Side-chain substitutions in a minibinder against an RNA 2',3'-cyclic phosphodiesterase

The site on this RNA 2',3'-cyclic phosphodiesterase from Gemmatimonadota posed a problem of mixed chemistry. Charged, aromatic and aliphatic side chains were spread across strands, loops and helices, and a binder of 66 residues had to complement them while keeping its own fold. Structures and changes in binding were all computed with a predictive model, and none was measured experimentally.

Target sequence: MRLFLAINLPAEVRRALDSATRPLRDVAPRLKWVAAERVHLTVRFLGEQPIERLPEIRTVIDAATARHAEAPLALGGLGAFPNFRRARVVWLGVAPDPRLELLHHDVEDACVGLGLEPEGRAFRPHVTLARVPDRADESELRALHRLARSFHFEKHVDVSSVDLMASELAPEGPRYRLLHTSPLGAAV

Starting binder sequence: RRDEDEDEEKEDFGDYLRFYFKEYEKARKRLKRLLKYSKKKGNPPDKRLFKVFERAYERLLREMER

Co-folded model of the target and the binder:
């Protein structure tokens, strides 16, 4: 099974984001927009894992997250990888937070303790909104870039869990399945 | 291996790095103030917060130099 760990956004935040991104989707309909019910912040990819490892993975991630109090994340800011002129991904920003970095660190340590390869790249918190196809319409990207200057979305989200997700390739893009929810500890 | 979320690994210098460098500087300054203020009242944050956050910041700087 292809697995990853994510912070899923609450339904009301997903609805607010869907409303806020509608003008973007209207000017750039050919992008591969992520449906509102699937937007998330990826914490760590686990790669291909045998189903027999699921109980062990759940136990270790539960132990890691339980040591952390719930913490707010600030969502806001629109950007693109590598930039809007040559965009391949359009994203919503996640303000850096030392508590999120510590949570990610402990999750990474737990994954290495399971025998997974250490994550080589820096943690880059963001929420993917859309992917740009290989032959993007330049006029759509320019329109998107203009709207990005006036894009305003600011929400705080309490991180209450880290979710274990399965990813399956489908003709219309990846499908996600929730396998387990690892709660954070109560707010102090 | 090649799902859509993993395509982001091949970015070098771009909007992401420029955006988050400035945001990390702001968060770093706030963290320093928090640590100074809270240690006097006996409610200190986890001592690893600064070290872990600084390591993340240093990795971002190394990515920008590539």
């Amino acid at each position: 099974m292809r697995l990853f760990l994510a912070i899923n956004l609450p339904a009301e935040v997903r609805r607010a984001l869907d409303s806020a991104t509608r003008p973007l989707r209207d000017v750039a309909p050919r992008l591969k927009w992520v449906a509102a019910e699937r937007v998330h912040l990826t914490v760590r990819f686990l790669g291909e894992q045998p189903i027999e490892r699921l109980p062990e993975i759940r136990t270790v991630i539960d132990a890691a997250t339980a040591r952390h109090a719930e913490a707010p994340l600030a969502l806001g800011g629109l950007g693109a990888f590598p930039n809007f002129r040559r965009a391949r991904v359009v994203w919503l920003g996640v303000a850096p937070d030392p508590r999120l970095e510590l949570l990610h660190h402990d999750v990474e340590d737990a994954c290495v303790g399971l025998g997974l390869e250490p994550e080589g790249r820096a943690f880059r918190p963001h929420v993917t909104l859309a992917r740009v196809p290989d032959r993007a319409d330049e006029s759509e990207l320019r329109a998107l870039h203009r709207l990005a200057r006036s894009f305003h979305f600011e929400k705080h989200v309490d991180v209450s869990s880290v979710d274990l997700m399965a990813s399956e390739l489908a003709p219309e893009g990846p499908r996600y399945r929730l396998l387990h929810t690892s709660p954070l500890g109560a707010a102090v | 291996r090649r799902d859509e979320d993993e395509d982001e690994e091949k970015e070098d210098f771009g909007d992401y790095l420029r955006f988050y460098f400035k945001e990390y500087e702001k968060a770093r300054k706030r963290l320093k103030r928090l640590l100074k203020y809270s240690k006097k009242k006996g409610n200190p944050p986890d001592k690893r917060l600064f070290k872990v956050f600084e390591r993340a910041y240093e990795r971002l700087l190394r990515e920008m130099e590539r």

In the starting model, the binder's acidic first helix and the following loop lay among target arginines, including Arg2, Arg88, Arg121 and Arg131. Its second helix crossed target Phe81, Trp91 and Pro96, and its third ran along the target helix spanning Pro98 to Asp106. Each round made one substitution in the best design so far and was judged against that design.

In round 1, lysine in place of binder Leu49 greatly reduced predicted binding. The leucine, on the third helix, had rested against target Pro98, Arg99 and Leu102. The variant could not be placed reliably on the target, so its contacts were unknown. A positive charge was probably a poor match for a largely nonpolar patch bordered by an arginine.

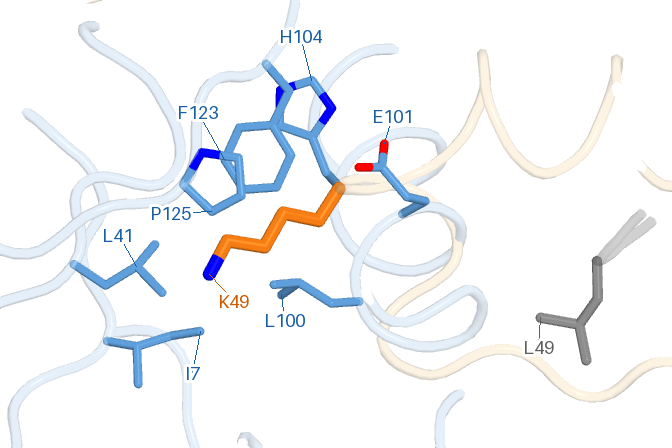
Lysine in place of Leu49, overlaid on the earlier pose near target Leu100, Glu101 and His104, with the old side chain gray, the new one orange and target residues blue. The close-ups each come from a single predicted structure, whose polar contacts are dashed; the discussion ignores those that don't recur across predictions.

Round 2 put leucine in place of binder Tyr16, and computed binding went down sharply. From the second helix, the tyrosine had packed against target Phe81, Trp91 and Arg124, whereas the leucine variant gave no trustworthy complex. Aromatic rings and arginine both pair well with a flat ring, which a shorter, branched side chain presumably could not replace.

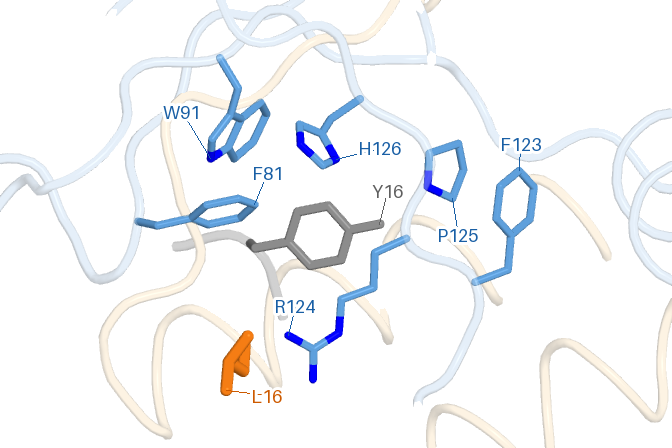
Leucine in place of Tyr16, overlaid on the earlier pose near target Phe81, Trp91 and Arg124.

Glutamate in place of binder Asp15, in round 3, left predicted binding essentially unchanged and was not kept. This loop aspartate had touched target Asn83 and hydrogen-bonded to the backbone at Pro82 and Phe84. Glutamate retained only the Asn83 contact, suggesting that those hydrogen bonds contributed little.

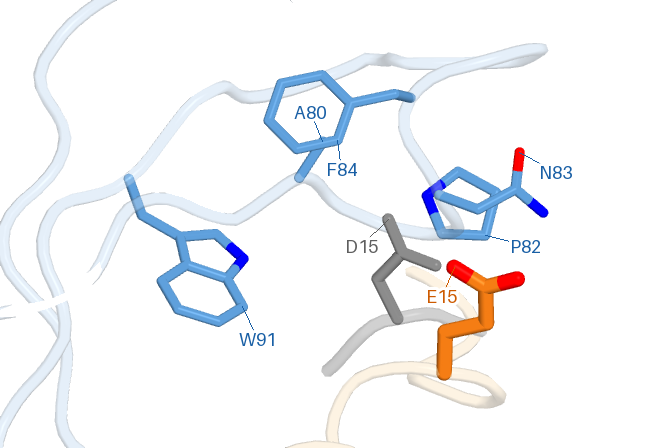
Glutamate in place of Asp15, with target Pro82, Asn83 and Phe84.

In round 4, tyrosine in place of binder Leu49 was predicted to be deleterious. The ring met the same target residues as leucine, Pro98, Arg99 and Leu102, but nearby binder Asp46 lost contact with Leu102, and more distant contacts were both gained and lost. The bulkier side chain may have altered how the third helix sat.

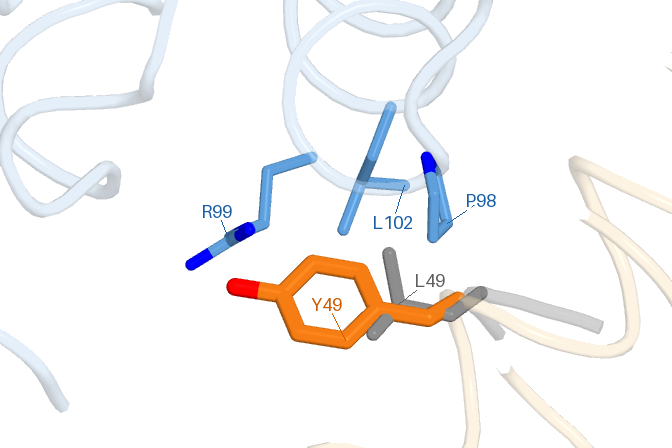
Tyrosine in place of Leu49, with target Pro98, Arg99 and Leu102.

Round 5 introduced lysine in place of binder Glu11, a substitution expected to hurt badly. The glutamate, in the loop after the first helix, had formed a salt bridge with target Arg88. No dependable binding arrangement emerged for the variant, plausibly because lysine was repelled by the arginines in this part of the target.

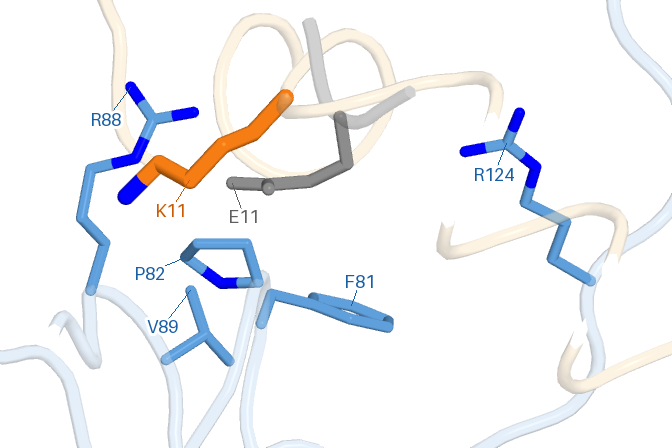
Lysine in place of Glu11, overlaid on the earlier pose near target Arg88, Val89 and Arg124.

With tryptophan in place of binder Leu49 in round 6, computed binding went down. Packing against target Pro98, Arg99 and Leu102 persisted, while binder Asp15 lost its hydrogen bond to target Phe84, which did little to explain the decline. Like tyrosine, tryptophan added bulk without reaching new partners, so the patch appeared better suited to leucine's size and shape.

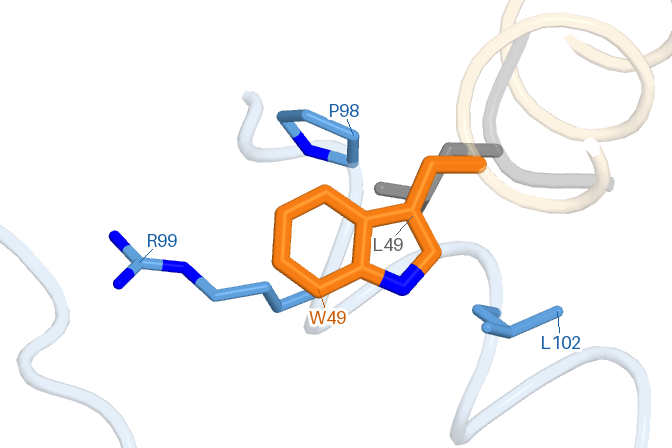
Tryptophan in place of Leu49, with target Pro98, Arg99 and Leu102.

In round 7, glutamate in place of binder Arg48 was predicted to be strongly deleterious. The arginine, on the third helix, had lain against target Leu102 and formed a salt bridge with Asp106. The variant's position on the target was uncertain, but reversing the charge probably turned attraction to Asp106 into repulsion.

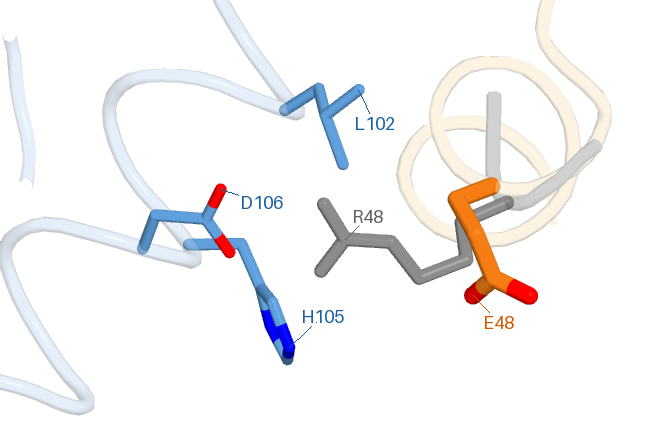
Glutamate in place of Arg48, overlaid on the earlier pose near target Leu102, His105 and Asp106.

Tyrosine in place of binder Arg59 was predicted to be neutral in round 8 and was not carried forward. From the third helix, both side chains hydrogen-bonded to the backbone of target Gly120 and leaned on Arg121 and Ala122. A positive charge therefore seemed unnecessary here.

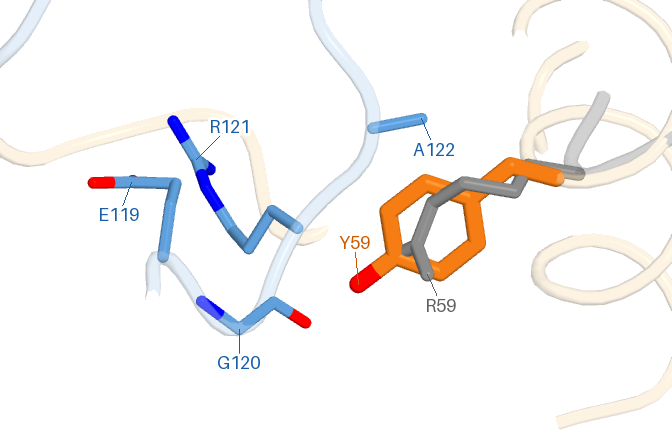
Tyrosine in place of Arg59, with target Gly120, Arg121 and Ala122.

Round 9 put proline in place of binder Asp15, and predicted binding was greatly reduced. The complex could no longer be modelled with confidence. Proline lacks the amide hydrogen that may have bonded to target Pro82, but glutamate had lost that bond without penalty. The likelier cause was that proline's ring restricted the loop to an unsuitable shape.

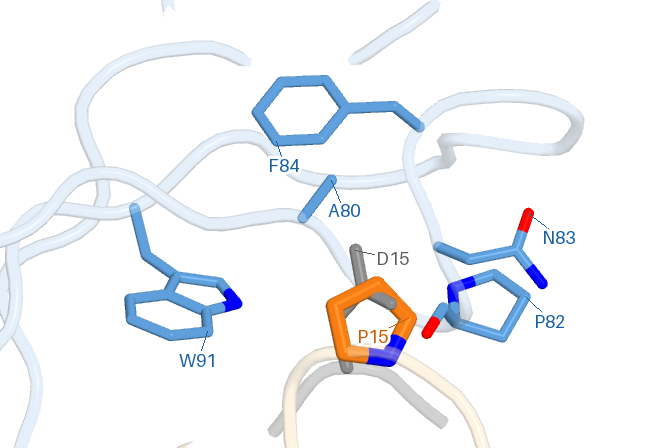
Proline in place of Asp15, overlaid on the earlier pose near target Pro82, Asn83 and Phe84.

In round 10, isoleucine in place of binder Ala27 improved predicted binding, and the variant became the best design so far. Alanine, on the second helix, had reached only target Pro96, whereas isoleucine spanned Pro96 and Pro98. Fuller coverage of these nonpolar rings probably accounted for the gain. Other contacts shifted too, with binder Phe19 reaching target Gly77, binder Tyr20 reaching target Ala95, and binder Glu8 forming a salt bridge with target Arg131.

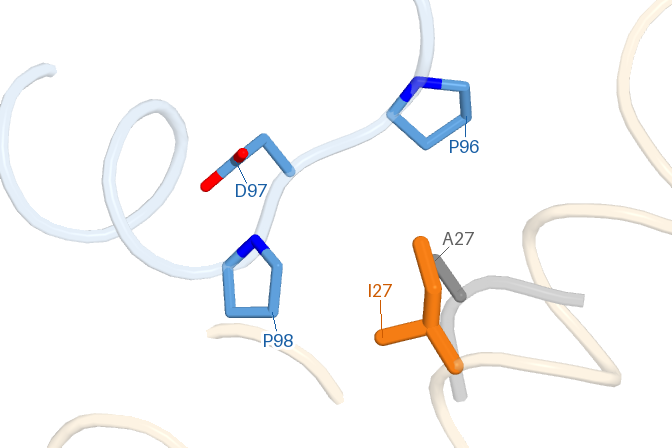
Isoleucine in place of Ala27, with target Pro96, Asp97 and Pro98.

Asparagine in place of binder Asp5, in round 11, left predicted binding about the same, and aspartate was retained. On the first helix, aspartate had touched target Phe45, hydrogen-bonded to Tyr176 and formed a salt bridge with Arg131. Asparagine lost Tyr176 but stayed against Phe45 and hydrogen-bonded to Arg131, which apparently sufficed.

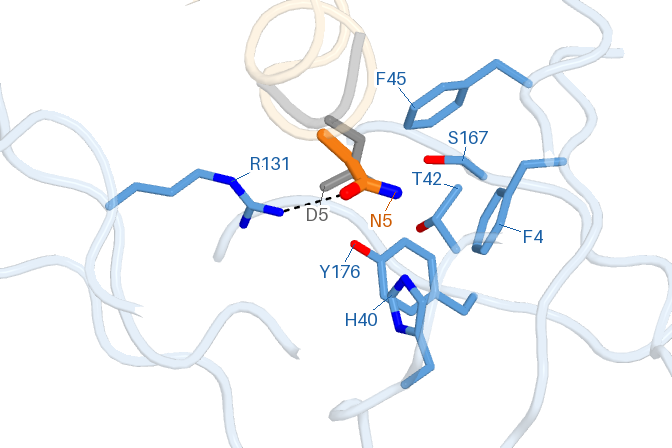
Asparagine in place of Asp5, with target Phe45, Arg131 and Tyr176.

Round 12 introduced threonine in place of binder Phe13, and computed binding went up. The loop phenylalanine had packed against target Phe81 and Arg124. Threonine gave up Phe81 but added a hydrogen bond to Arg124, suggesting that a small polar group suited this spot better than a ring. Elsewhere, binder Glu63 gained a salt bridge with target Arg121, while binder Tyr24 and Arg59 lost hydrogen bonds. Thr13 joined Ile27 in the best design so far.

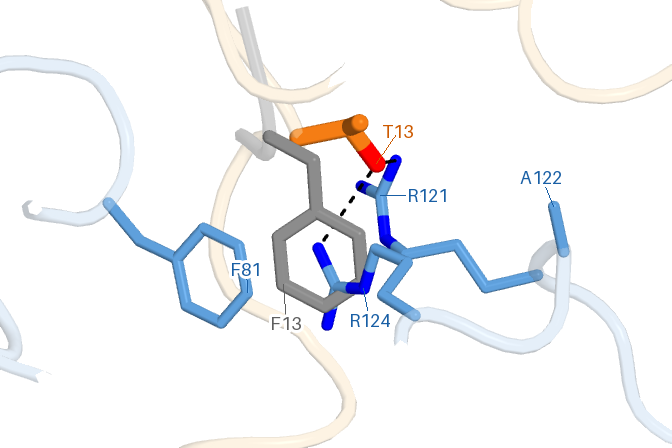
Threonine in place of Phe13, with target Phe81, Arg121 and Arg124.

In round 13, leucine in place of binder Glu11 was predicted to be neutral and was not adopted. Leucine lost the salt bridge with target Arg88 but packed against Arg88 and Val89, and the backbone hydrogen bonds to target Arg121 and Arg124 survived. Packing may have offset the lost ion pair, which implied that lysine's penalty in round 5 came mainly from its positive charge.

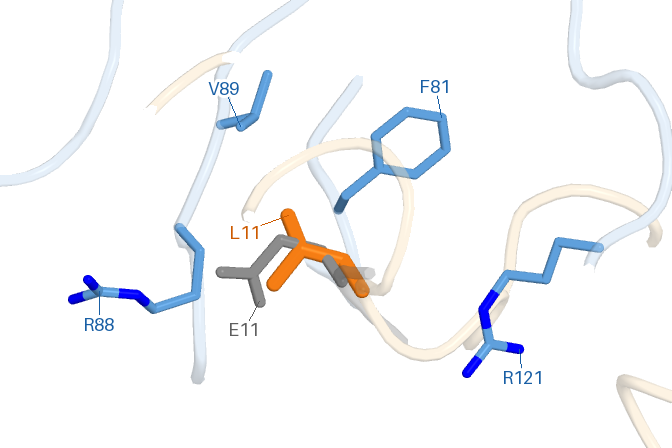
Leucine in place of Glu11, with target Arg88, Val89 and Arg121.

Tyrosine in place of binder Leu17, in round 14, was expected to hurt. Neither residue at this second-helix position touched the target consistently, so the interface contacts did not explain the result. The larger ring may have disturbed the binder's own packing.

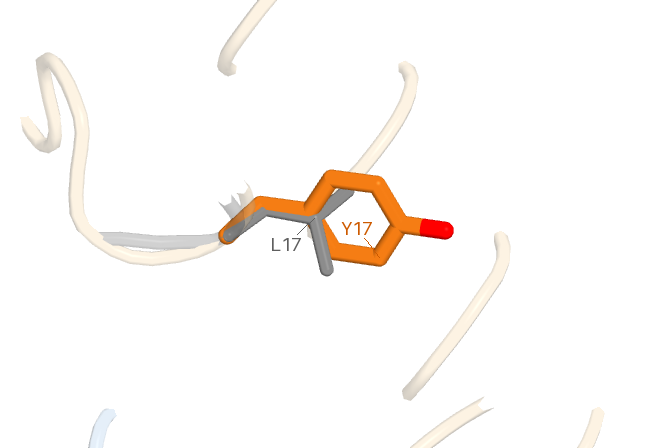
Tyrosine in place of Leu17, with no target residue near enough to be drawn.

Round 15 again put asparagine in place of binder Asp5, now alongside Thr13, and predicted binding was effectively unchanged. Contact with target Phe45 and the hydrogen bond to Tyr176 both remained, while the salt bridge with Arg131 became a hydrogen bond. A neutral polar group again seemed adequate, and the design kept its aspartate.

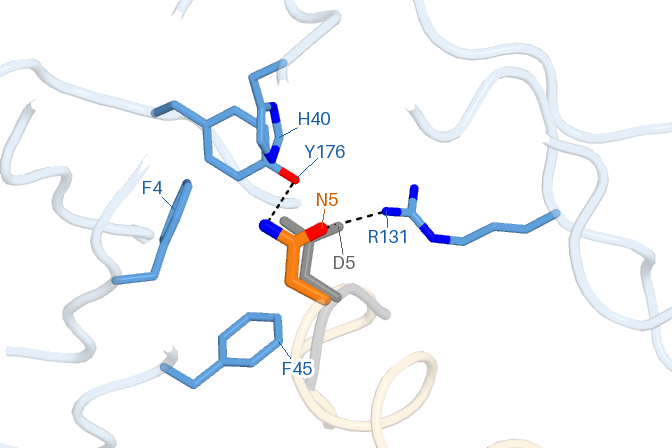
Asparagine in place of Asp5, with target His40, Phe45, Arg131 and Tyr176.

With histidine in place of binder Ile27 in round 16, computed binding went down steeply. Histidine still covered target Pro96 and Pro98, and it added contact with Asp97 and a hydrogen bond to the Pro96 backbone. However, binder Phe19 moved from target Gly77 and Leu78 to Gly93 and Val94, and binder Tyr20 left target Trp91. Accommodating the polar ring may have displaced the second helix at a cost that outweighed the local gains.

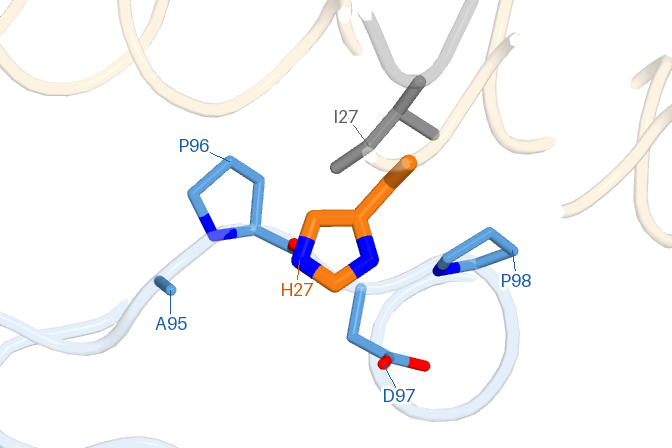
Histidine in place of Ile27, with target Pro96, Asp97 and Pro98.

In round 17, aspartate in place of binder Ile27 greatly reduced predicted binding. Where isoleucine had covered the target prolines, aspartate only grazed Ala95, Pro96 and Asp97, and binder Phe19 again lost target Gly77 and Leu78. A short, charged side chain probably made a poor cover for nonpolar rings, particularly beside the acidic Asp97.

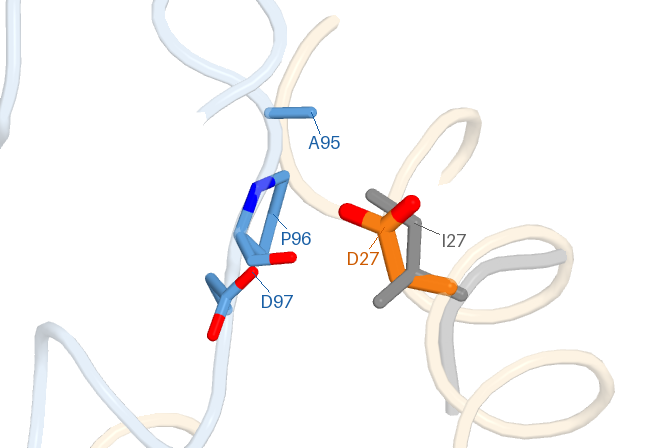
Aspartate in place of Ile27, with the earlier binder overlaid on the new pose near target Ala95, Pro96 and Asp97.

Histidine in place of binder Val52, in round 18, was predicted to be highly deleterious. The third-helix valine had nestled among target Glu101, Leu102 and His105. Histidine hydrogen-bonded to His105 but lost Glu101, and in the distant first helix, binder Glu4 and Glu8 lost polar contacts with target Lys32 and His126, respectively. The space seemed to favor a compact nonpolar group.

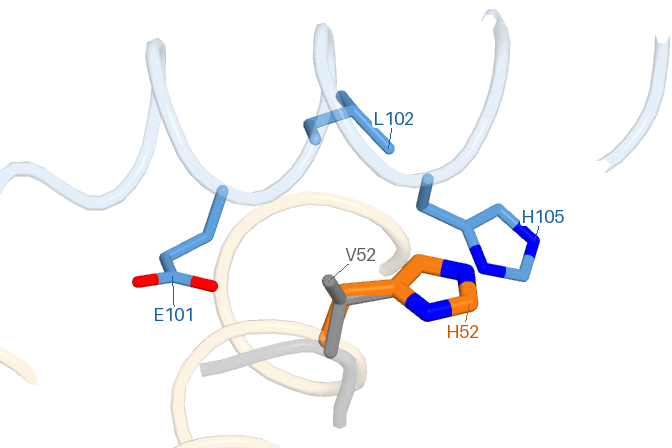
Histidine in place of Val52, with target Glu101, Leu102 and His105.

The best design overall carried isoleucine in place of Ala27 and threonine in place of Phe13. Its predicted binding was greatly improved over the start, and its interface was modelled with confidence.

Final binder sequence: RRDEDEDEEKEDTGDYLRFYFKEYEKIRKRLKRLLKYSKKKGNPPDKRLFKVFERAYERLLREMER

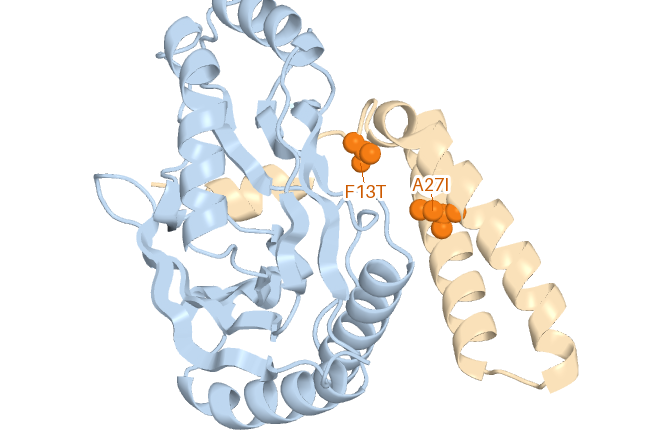
The whole final complex, with the target pale blue, the binder pale orange, and the Thr13 and Ile27 side chains as orange spheres.

Taken together, the predictions favored aliphatic side chains of moderate size against the target surface from Pro96 to His105, namely isoleucine at binder position 27, leucine at 49 and valine at 52. They also favored the aromatic binder Tyr16 against target Phe81 and Trp91, a small hydrogen-bonding residue at position 13 beside target Arg124, and arginine at 48 opposite target Asp106. The acidic first helix complemented the target's basic residues, although individual charges were dispensable, as asparagine was tolerated at binder position 5 and leucine at loop position 11. Glutamate at 15 and tyrosine at 59 were likewise neutral.

The predictions disfavored charge reversal at binder positions 11 and 48, proline at 15, leucine at 16, tyrosine at 17, and every charged or ring-bearing side chain tried at 27, 49 and 52. At positions 27 and 52, an added hydrogen bond did not appear to compensate for the loss of a close nonpolar fit.